Side-chain changes in an antibody Fv against a DUF6922 protein

The starting design is an antibody Fv, a pair of heavy and light variable domains, modelled against a DUF6922 domain-containing protein from Bacteroidota.

Target: MNLDITLFWDVDFNAVDFEKNAQFIMNRVLSRGSLNDWRELKAYYGLERIKEEVLIMRYLDQKTLNFCSIYFNISKTDFRCYNIPQSTRELWNY

Starting design: VH: QVQLQQSGPRLVRPSQTLSLTCAISGDSVDYTDADWSWIRQSPSRGLEWLGRTFYLSKFYNDYAVSVKSRITVNPDTSRNQFTLQLNSVTPEDTALYYCARRDINSPPFAIWGQGTLVTVSS VL: QSALTQPASVSGSPGQSITISCTGTSSDVELLKYLSWYQQHPDKAPKVLLYEVSKRPSGVSSRFSGSKSGNTASLTISGLQAEDQADYHCSSPLNNKQWVFGGGTKLTVL

Computed backbone of the complex, before any changes:
């Protein structure tokens, strides 16, 4: 899988396990990747695996959540990240 | 909801090892989309990131260059915590020590422990 | 020297807008798109105000805004209020798996 390695600036990419760290890779590609990175992701994992993983991610940014909801034709309310409190909300108890 | 609770001694003598513990609730120290950092604050240096531990295929560590020779950050999955060990301390290591969680897909340090003021003096 | 430079202090009167700068080195420009801002009141942990230069977490007032030009990021606080009196820190990742904080800026509300 030939991804733009600058997406993974904060880790050693050789240490990334494509199966154990699938959500990490998918989140980076979906939030910041190019169209070519998206094609590589689809080819490696397949759309069904990607769909399953995005539904259980604890965090997706709003733009990425909107994209996944439309692309997979799934209500935002079915995503885990939509239904759990984000930790940053707890910091602003004012 | 994720919370971080710090513990450890508040007074350490020069040349000894400073050890602090950060207990995690509401998350796992081996959660792959977070990293777990120690950050300290002093009047002379401000906020200073010291190091992190995080899990991908195994636990990895990254340390600030300024302390790399003296620091260890240890995860403990059985107790769901991570520890700071800073060797050979001097009075310049006197600071307010925080642990913090960063969501690796959203770069801010959003969750902080309560802070532990550690004094290094004889 | 710190890789992120902030002014030591700024001040303003209630209702005014103020801006706090955070300047990195030219070698770190690629990662300044991940710069974050923290507000810290006395005896409390820092709280994230902004991340990725200009994004506000849920619950942060729209009075806080951020921008970047070249290697300088700016935090702007409009409609200044007494409770905005605090320390403000910028932070950015570095290419070598490091994080750095600016020296901090004390905001005084006159």
């Amino acid at each position: 899988m030939n991804l733009d390695i600058t997406l993974f600036w904060d880790v050693d990419f050789n240490a990334v396990d494509f199966e154990k760290n699938a959500q990490f890779i998918m989140n980076r590609v979906l939030s910041r990747g190019s169209l070519n990175d998206w094609r590589e992701l689809k080819a490696y994992y397949g759309l069904e695996r990607i769909k399953e993983e995005v539904l259980i991610m604890r965090y997706l940014d709003q733009k990425t959540l909107n994209f996944c909801s439309i692309y997979f034709n799934i209500s935002k309310t079915d995503f885990r990240c939509y239904n759990i409190p984000q930790s940053t909300r707890e910091l602003w108890n004012y | 909801q994720v919370q971080l609770q710090q513990s450890g001694p508040r007074l350490v003598r020069p040349s000894q090892t400073l050890s602090l513990t950060c207990a995690i609730s509401g998350d796992s120290v081996d959660y792959t989309d977070a990293d777990w950092s120690w950050i300290r604050q002093s009047p002379s240096r401000g906020l200073e990131w010291l190091g992190r531990t995080f899990y991908l295929s195994k636990f990895y560590n990254d340390y600030a260059v300024s302390v790399k020779s003296r620091i260890t950050v240890n995860p403990d999955t059985s107790r769901n915590q991570f520890t700071l060990q800073l060797n050979s301390v001097t009075p310049e290591d006197t600071a307010l020590y925080y642990c913090a969680r960063r969501d690796i897909n959203s770069p801010p340090f959003a969750i902080w422990g309560q802070g532990t003021l550690v004094t290094v003096s004889s | 020297q710190s890789a992120l430079t902030q002014p030591a202090s700024v001040s303003g009167s209630p209702g005014q807008s103020i801006t706090i700068s955070c300047t990195g080195t030219s070698s770190d420009v690629e990662l300044l798109k991940y710069l974050s801002w923290y507000q810290q009141h006395p005896d409390k942990a820092p709280k994230v105000l902004l991340y990725e230069v200009s994004k506000r977490p849920s619950g942060v007032s729209s009075r806080f805004s951020g921008s970047k030009s070249g290697n300088t990021a700016s935090l702007t606080i409009s409609g200044l209020q007494a409770e905005d009196q605090a320390d403000y820190h910028c932070s950015s990742p570095l290419n070598n798996k490091q994080w750095v904080f600016g020296g901090g800026t004390k905001l005084t509300v006159l």

All structures and outcomes here are computed predictions, and none has been checked by experiment. Residues are numbered sequentially along each chain; H: and L: mark the antibody's heavy and light chains, and unprefixed residues belong to the target.

The light chain gathers around the target's Trp9, while CDR-H2 lies along Asp10, Val11, Ala15 and Asn21. CDR-H3 meets the helix bearing Phe24, Asn27, Arg28 and Arg32, and CDR-H1 faces Arg58. Framework residues also reach the target's C-terminal tail.

1. The first candidate carries L:Lys97→Ala in CDR-L3, where the lysine rests against the target's Asp10 and Val11. The change is predicted to destabilize the complex, so the starting design remains the current lead. No reliable binding pose emerges. Alanine is probably too short to cover the same surface, and it removes a positive charge beside an acidic residue.

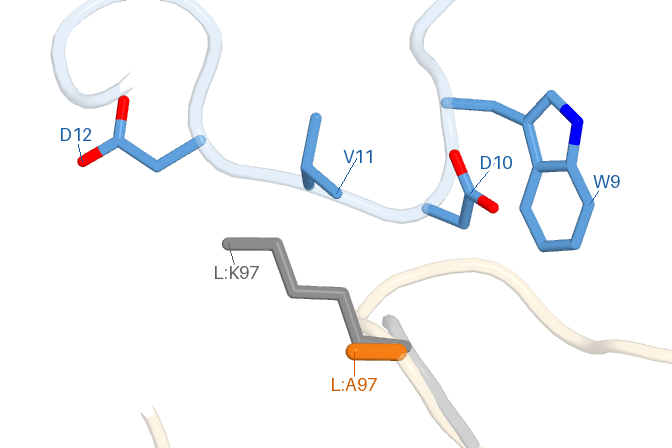
L:Lys97→Ala is overlaid on the lead's pose near Trp9, Asp10 and Val11, with the old side chain gray, the new one orange and target residues blue. Each close-up shows one of several predicted models, with close polar atoms joined by dashes; the discussion ignores those that don't recur across predictions.

2. In CDR-H3, H:Asn105→Asp replaces a residue that touches Asn27, hydrogen-bonds to Arg28 and uses its backbone to bond to Arg32. The prediction is a less stable complex, and the change is dropped. The antibody's placement becomes uncertain. An acid might seem well matched to nearby arginines, but aspartate lacks the amide's hydrogen-bond donor and costs more to strip of water, either of which could matter here.

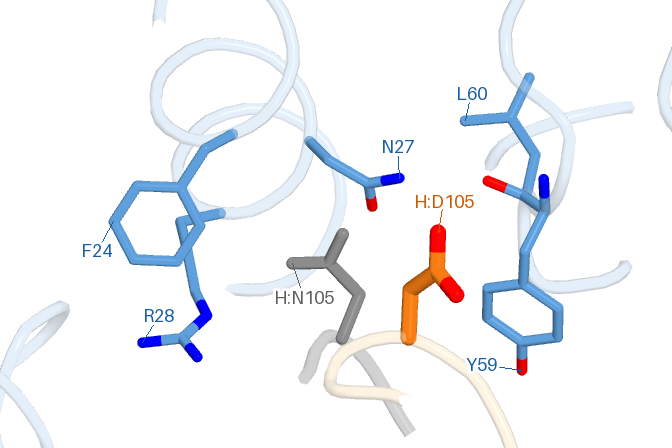
H:Asn105→Asp is laid onto the lead's pose beside Phe24, Asn27 and Arg28.

3. H:Arg52→Leu alters a CDR-H2 residue that hydrogen-bonds to the backbone of Asp10. Leucine is predicted to destabilize the complex, leaving the current lead in place. There is no trustworthy pose to inspect, but a hydrocarbon side chain cannot make that bond, and its loss is the likely cost.

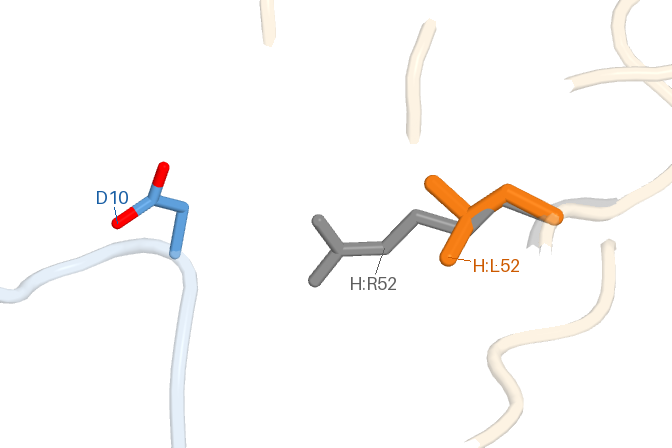
H:Arg52→Leu is superimposed on the lead's pose next to Asp10.

4. Also in CDR-H2, H:Leu56→Asn changes a residue that nestles among Val11, Asn21 and Phe24, with its backbone hydrogen-bonded to Asn21. This candidate is computed to destabilize the complex and is set aside. Its contacts cannot be assigned with confidence. Asparagine is close to leucine in size but polar, which suggests that the patch formed by Val11 and Phe24 needs a nonpolar partner.

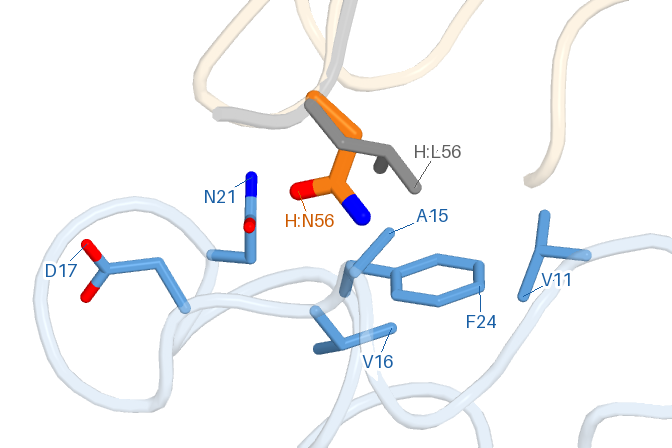
H:Leu56→Asn is placed on the lead's pose among Val11, Asn21 and Phe24.

5. H:Arg102→Tyr exchanges the CDR-H3 arginine that forms a salt bridge with Asp10. Destabilization is predicted, and the arginine stays. The model finds no convincing arrangement of the partners. Tyrosine can donate a hydrogen bond but is neutral, so the missing charge pair is a plausible cause.

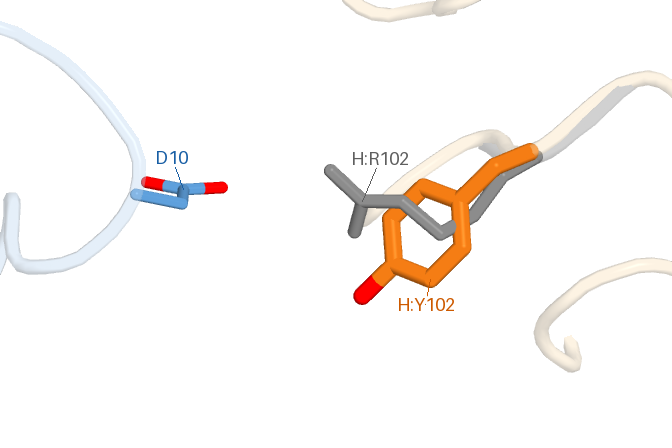
H:Arg102→Tyr is overlaid on the lead's pose with Asp10.

6. In CDR-H1, H:Tyr31→Arg replaces a ring lying against Arg58. The change is expected to destabilize the complex and is not kept. No dependable pose results. Repulsion may be responsible, since another positive charge would arrive beside Arg58, which already has H:Arg101 close by.

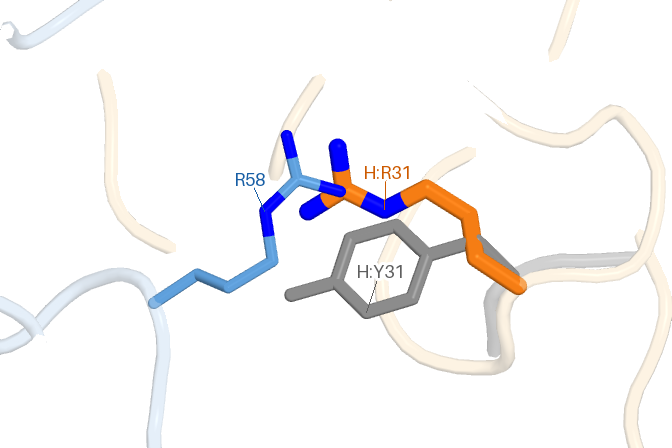
H:Tyr31→Arg is laid onto the lead's pose near Arg58.

7. H:Tyr31→Val puts a small, branched side chain in place of the same ring against Arg58. It is predicted to stabilize the complex greatly, and this candidate becomes the current lead. Valine only grazes Arg58, but H:Asp33 gains a salt bridge to that arginine, and farther away L:Tyr34 gains a hydrogen bond to Arg32. The benefit appears indirect: a small neutral residue may leave Arg58 room to meet an acidic partner.

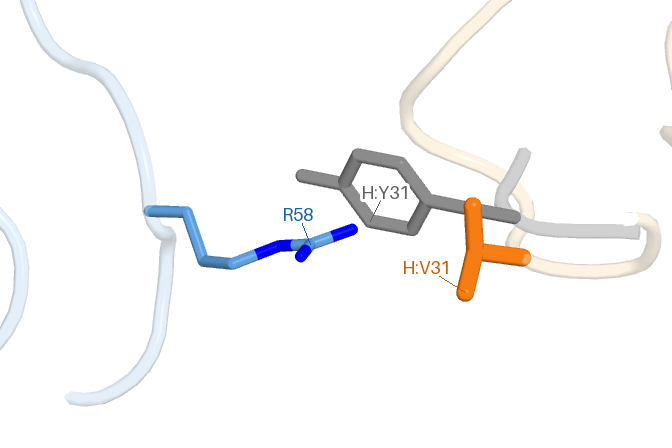
H:Tyr31→Val is shown with the target's Arg58.

8. On this new background, H:Arg102→His revisits the CDR-H3 salt bridge to Asp10. The modelled complex is strongly destabilized, so the change is discarded. The pose is too uncertain to read. Histidine is shorter than arginine and mostly uncharged at neutral pH; together with the tyrosine result, this suggests that Asp10 needs a positive charge on a long side chain.

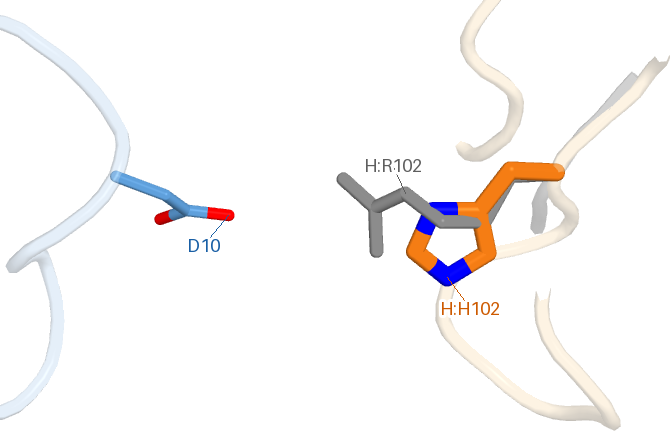
H:Arg102→His is superimposed on the lead's pose beside Asp10.

9. H:Ser106→Asp introduces an acid where CDR-H3 leans on Tyr59. It is predicted to destabilize the complex, and serine is retained. Aspartate still lies against Tyr59, so the contacts alone do not explain the result. One possibility is that the carboxylate becomes partly shielded from water without gaining a salt bridge in return.

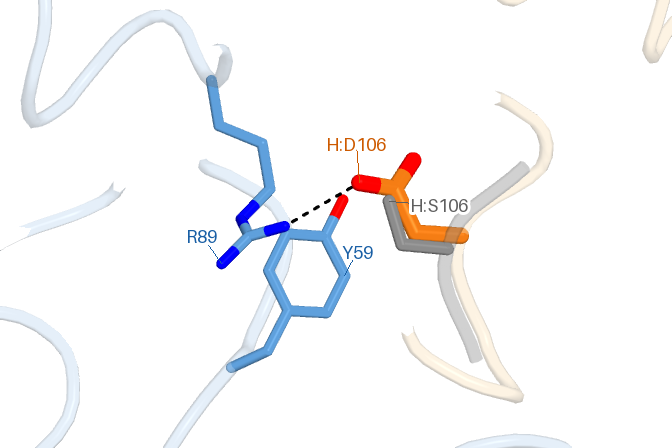
H:Ser106→Asp is shown with Tyr59 and Arg89.

10. L:Pro57→Gln changes a CDR-L2 residue that has no consistent contact with the target. Predicted stability is essentially unchanged, and the current lead keeps its proline. Glutamine does hydrogen-bond to the backbone of Gln86 and touch Ser87. Those gains may merely repay the cost of ordering a flexible side chain and displacing water.

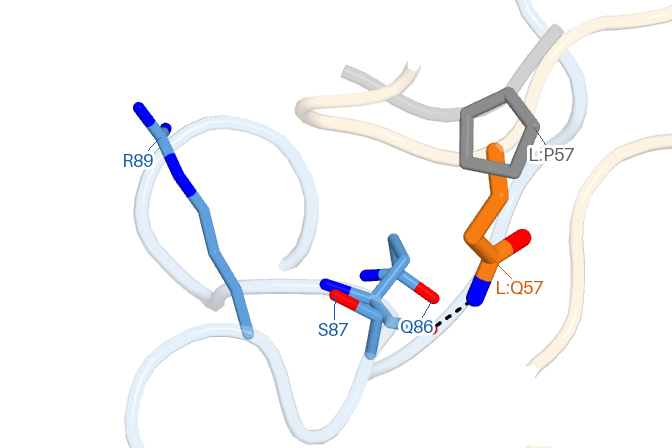
L:Pro57→Gln appears alongside Gln86, Ser87 and Arg89.

11. H:Ser57→Arg enlarges a CDR-H2 residue that, in the current lead, hydrogen-bonds to the backbone of Ala15. The change is predicted to destabilize the complex severely and is rejected. No well-defined binding mode remains. Serine can bond to a backbone only at close range, so there is probably too little room for arginine.

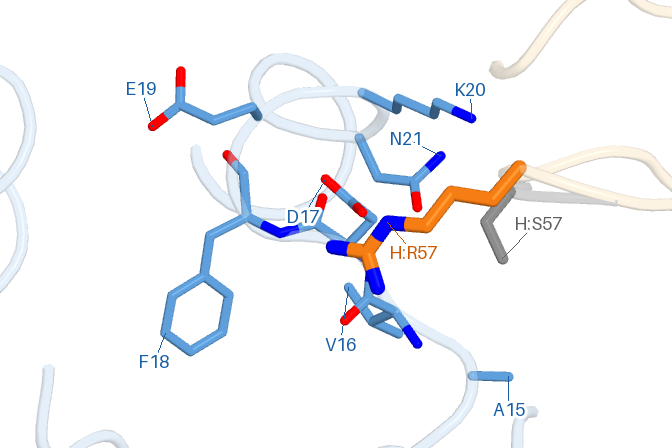
H:Ser57→Arg is placed on the lead's pose along the stretch from Ala15 to Asn21.

12. At the end of CDR-H3, H:Ile111→Tyr replaces a side chain that just brushes Ser87. The computed complex is about as stable as before, and the change is not adopted. Although the pose shifts, tyrosine makes the same glancing contact. This position seems too peripheral for a larger ring to add much.

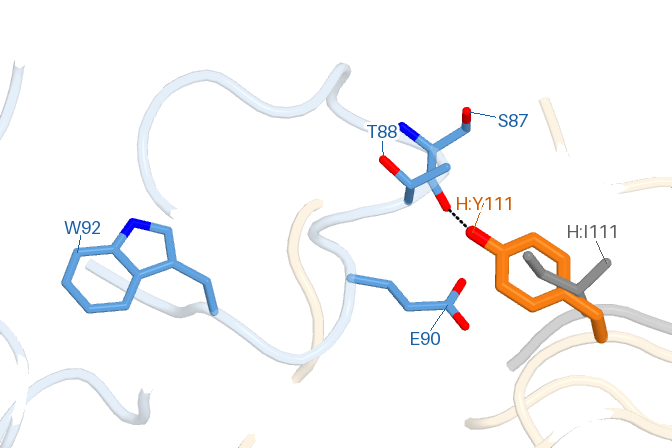
H:Ile111→Tyr is shown with Ser87, Thr88, Glu90 and Trp92.

13. H:Tyr60→Arg swaps the CDR-H2 ring resting on Ala15 for a charged side chain. A large destabilization is predicted, so the current lead stands. Arginine hydrogen-bonds to the backbone of Ala15, while H:Ser57 loses its own bond there. H:Leu56 leaves Val11 and Ala15 and regains contact with Phe24, and H:Gln1 and H:Ala110 pick up Ser87 and Trp92, respectively. The arginine probably disturbs the seating of CDR-H2 by more than these new contacts can offset.

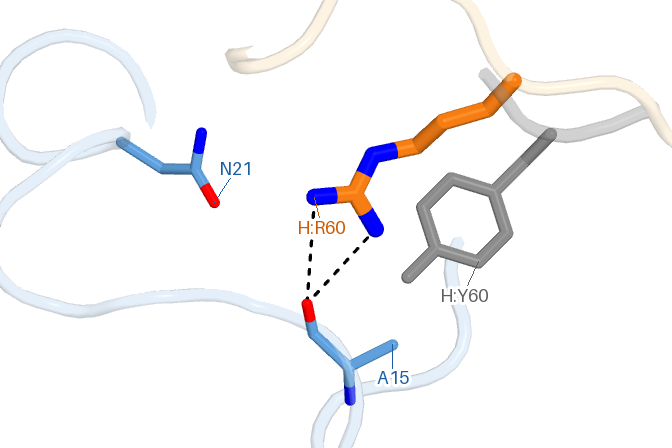
H:Tyr60→Arg appears with Ala15 and Asn21.

14. In the light-chain framework, L:Tyr51→Trp enlarges a ring at the very edge of contact with Tyr59. The change is predicted neither to stabilize nor to destabilize the complex appreciably, and it is left out. Tryptophan likewise only skims Tyr59, and H:Leu56 loses touch with Ala15. The extra ring area apparently finds little target surface to cover.

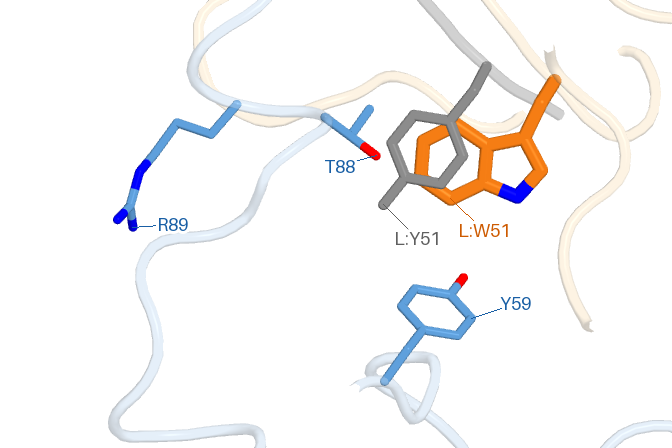
L:Tyr51→Trp is shown near Tyr59, Thr88 and Arg89.

15. H:Ile104→Leu reshapes a CDR-H3 residue that sits against Phe24 and bonds through its backbone to Arg28. Modelled stability holds roughly level, and isoleucine stays. Leucine preserves both interactions. The backbone bond does not require a particular side chain, and Phe24 seems to accept either hydrophobic isomer.

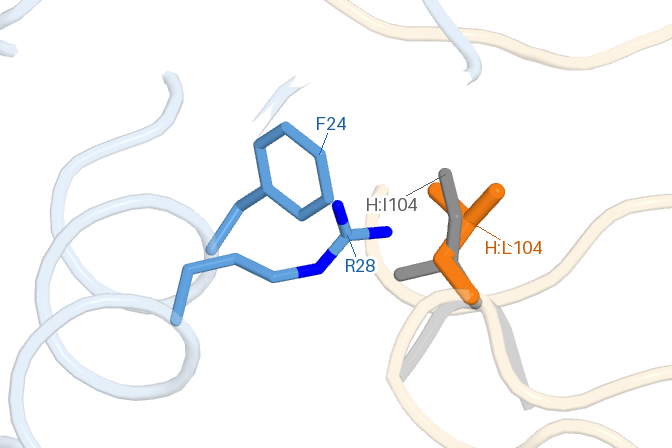
H:Ile104→Leu appears with Phe24 and Arg28.

16. H:Tyr60→Leu places an aliphatic side chain where the CDR-H2 tyrosine rests on Ala15. This is predicted to stabilize the complex, and the candidate becomes the current lead. Leucine keeps the Ala15 contact while H:Leu56 gives up its own, so the contacts offer no clear explanation. Given the arginine result, a compact nonpolar side chain may simply suit the alanine's methyl group better than a bulky or charged one.

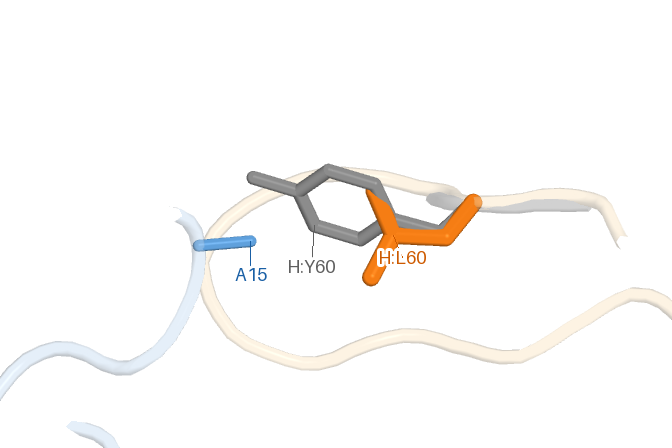
H:Tyr60→Leu is shown with the target's Ala15.

The best design overall is candidate 16, which combines H:Tyr31→Val with H:Tyr60→Leu. Its interface is modelled with confidence, and its complex is predicted to be far more stable than that of the starting design.

Final design: VH: QVQLQQSGPRLVRPSQTLSLTCAISGDSVDVTDADWSWIRQSPSRGLEWLGRTFYLSKFLNDYAVSVKSRITVNPDTSRNQFTLQLNSVTPEDTALYYCARRDINSPPFAIWGQGTLVTVSS VL: QSALTQPASVSGSPGQSITISCTGTSSDVELLKYLSWYQQHPDKAPKVLLYEVSKRPSGVSSRFSGSKSGNTASLTISGLQAEDQADYHCSSPLNNKQWVFGGGTKLTVL

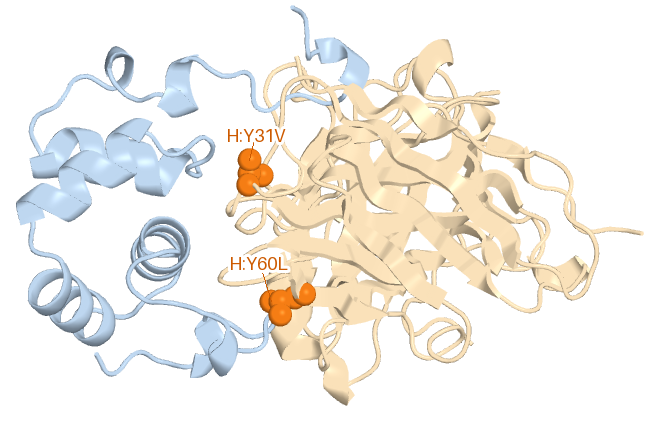
The whole final complex is shown with the target pale blue, the antibody pale orange and the side chains that differ from the start as orange spheres.

Against this target, the predictions favor well-placed complementary charges. Asp10 is best served by arginines, with H:Arg102 at its side chain and H:Arg52 at its backbone, and by L:Lys97 alongside. Arg58 pairs with H:Asp27 and H:Asp33, with the small, neutral H:Val31 nearby. L:Glu52 pairs with Arg32, L:Lys55 pairs with Asp61, and L:Leu31, L:Tyr34 and L:Pro93 surround Trp9, although no candidate tests those positions.

Between Val11 and Arg28, the predictions favor aliphatic side chains on nonpolar surfaces and small neutral ones for hydrogen bonds. That means H:Leu56 on Val11 and Phe24, H:Leu60 on Ala15, and isoleucine or leucine at H:104 on Phe24, with H:Ser57 bonding to the backbone of Ala15 and H:Asn105 to Arg28.

They disfavor removing the positive charges around Asp10, making H:56 polar, placing aspartate at H:105 or H:106, and placing arginine at H:31, H:57 or H:60. At the rim, larger rings at H:111 or L:51 and an added hydrogen bond from L:57 bring no clear predicted gain.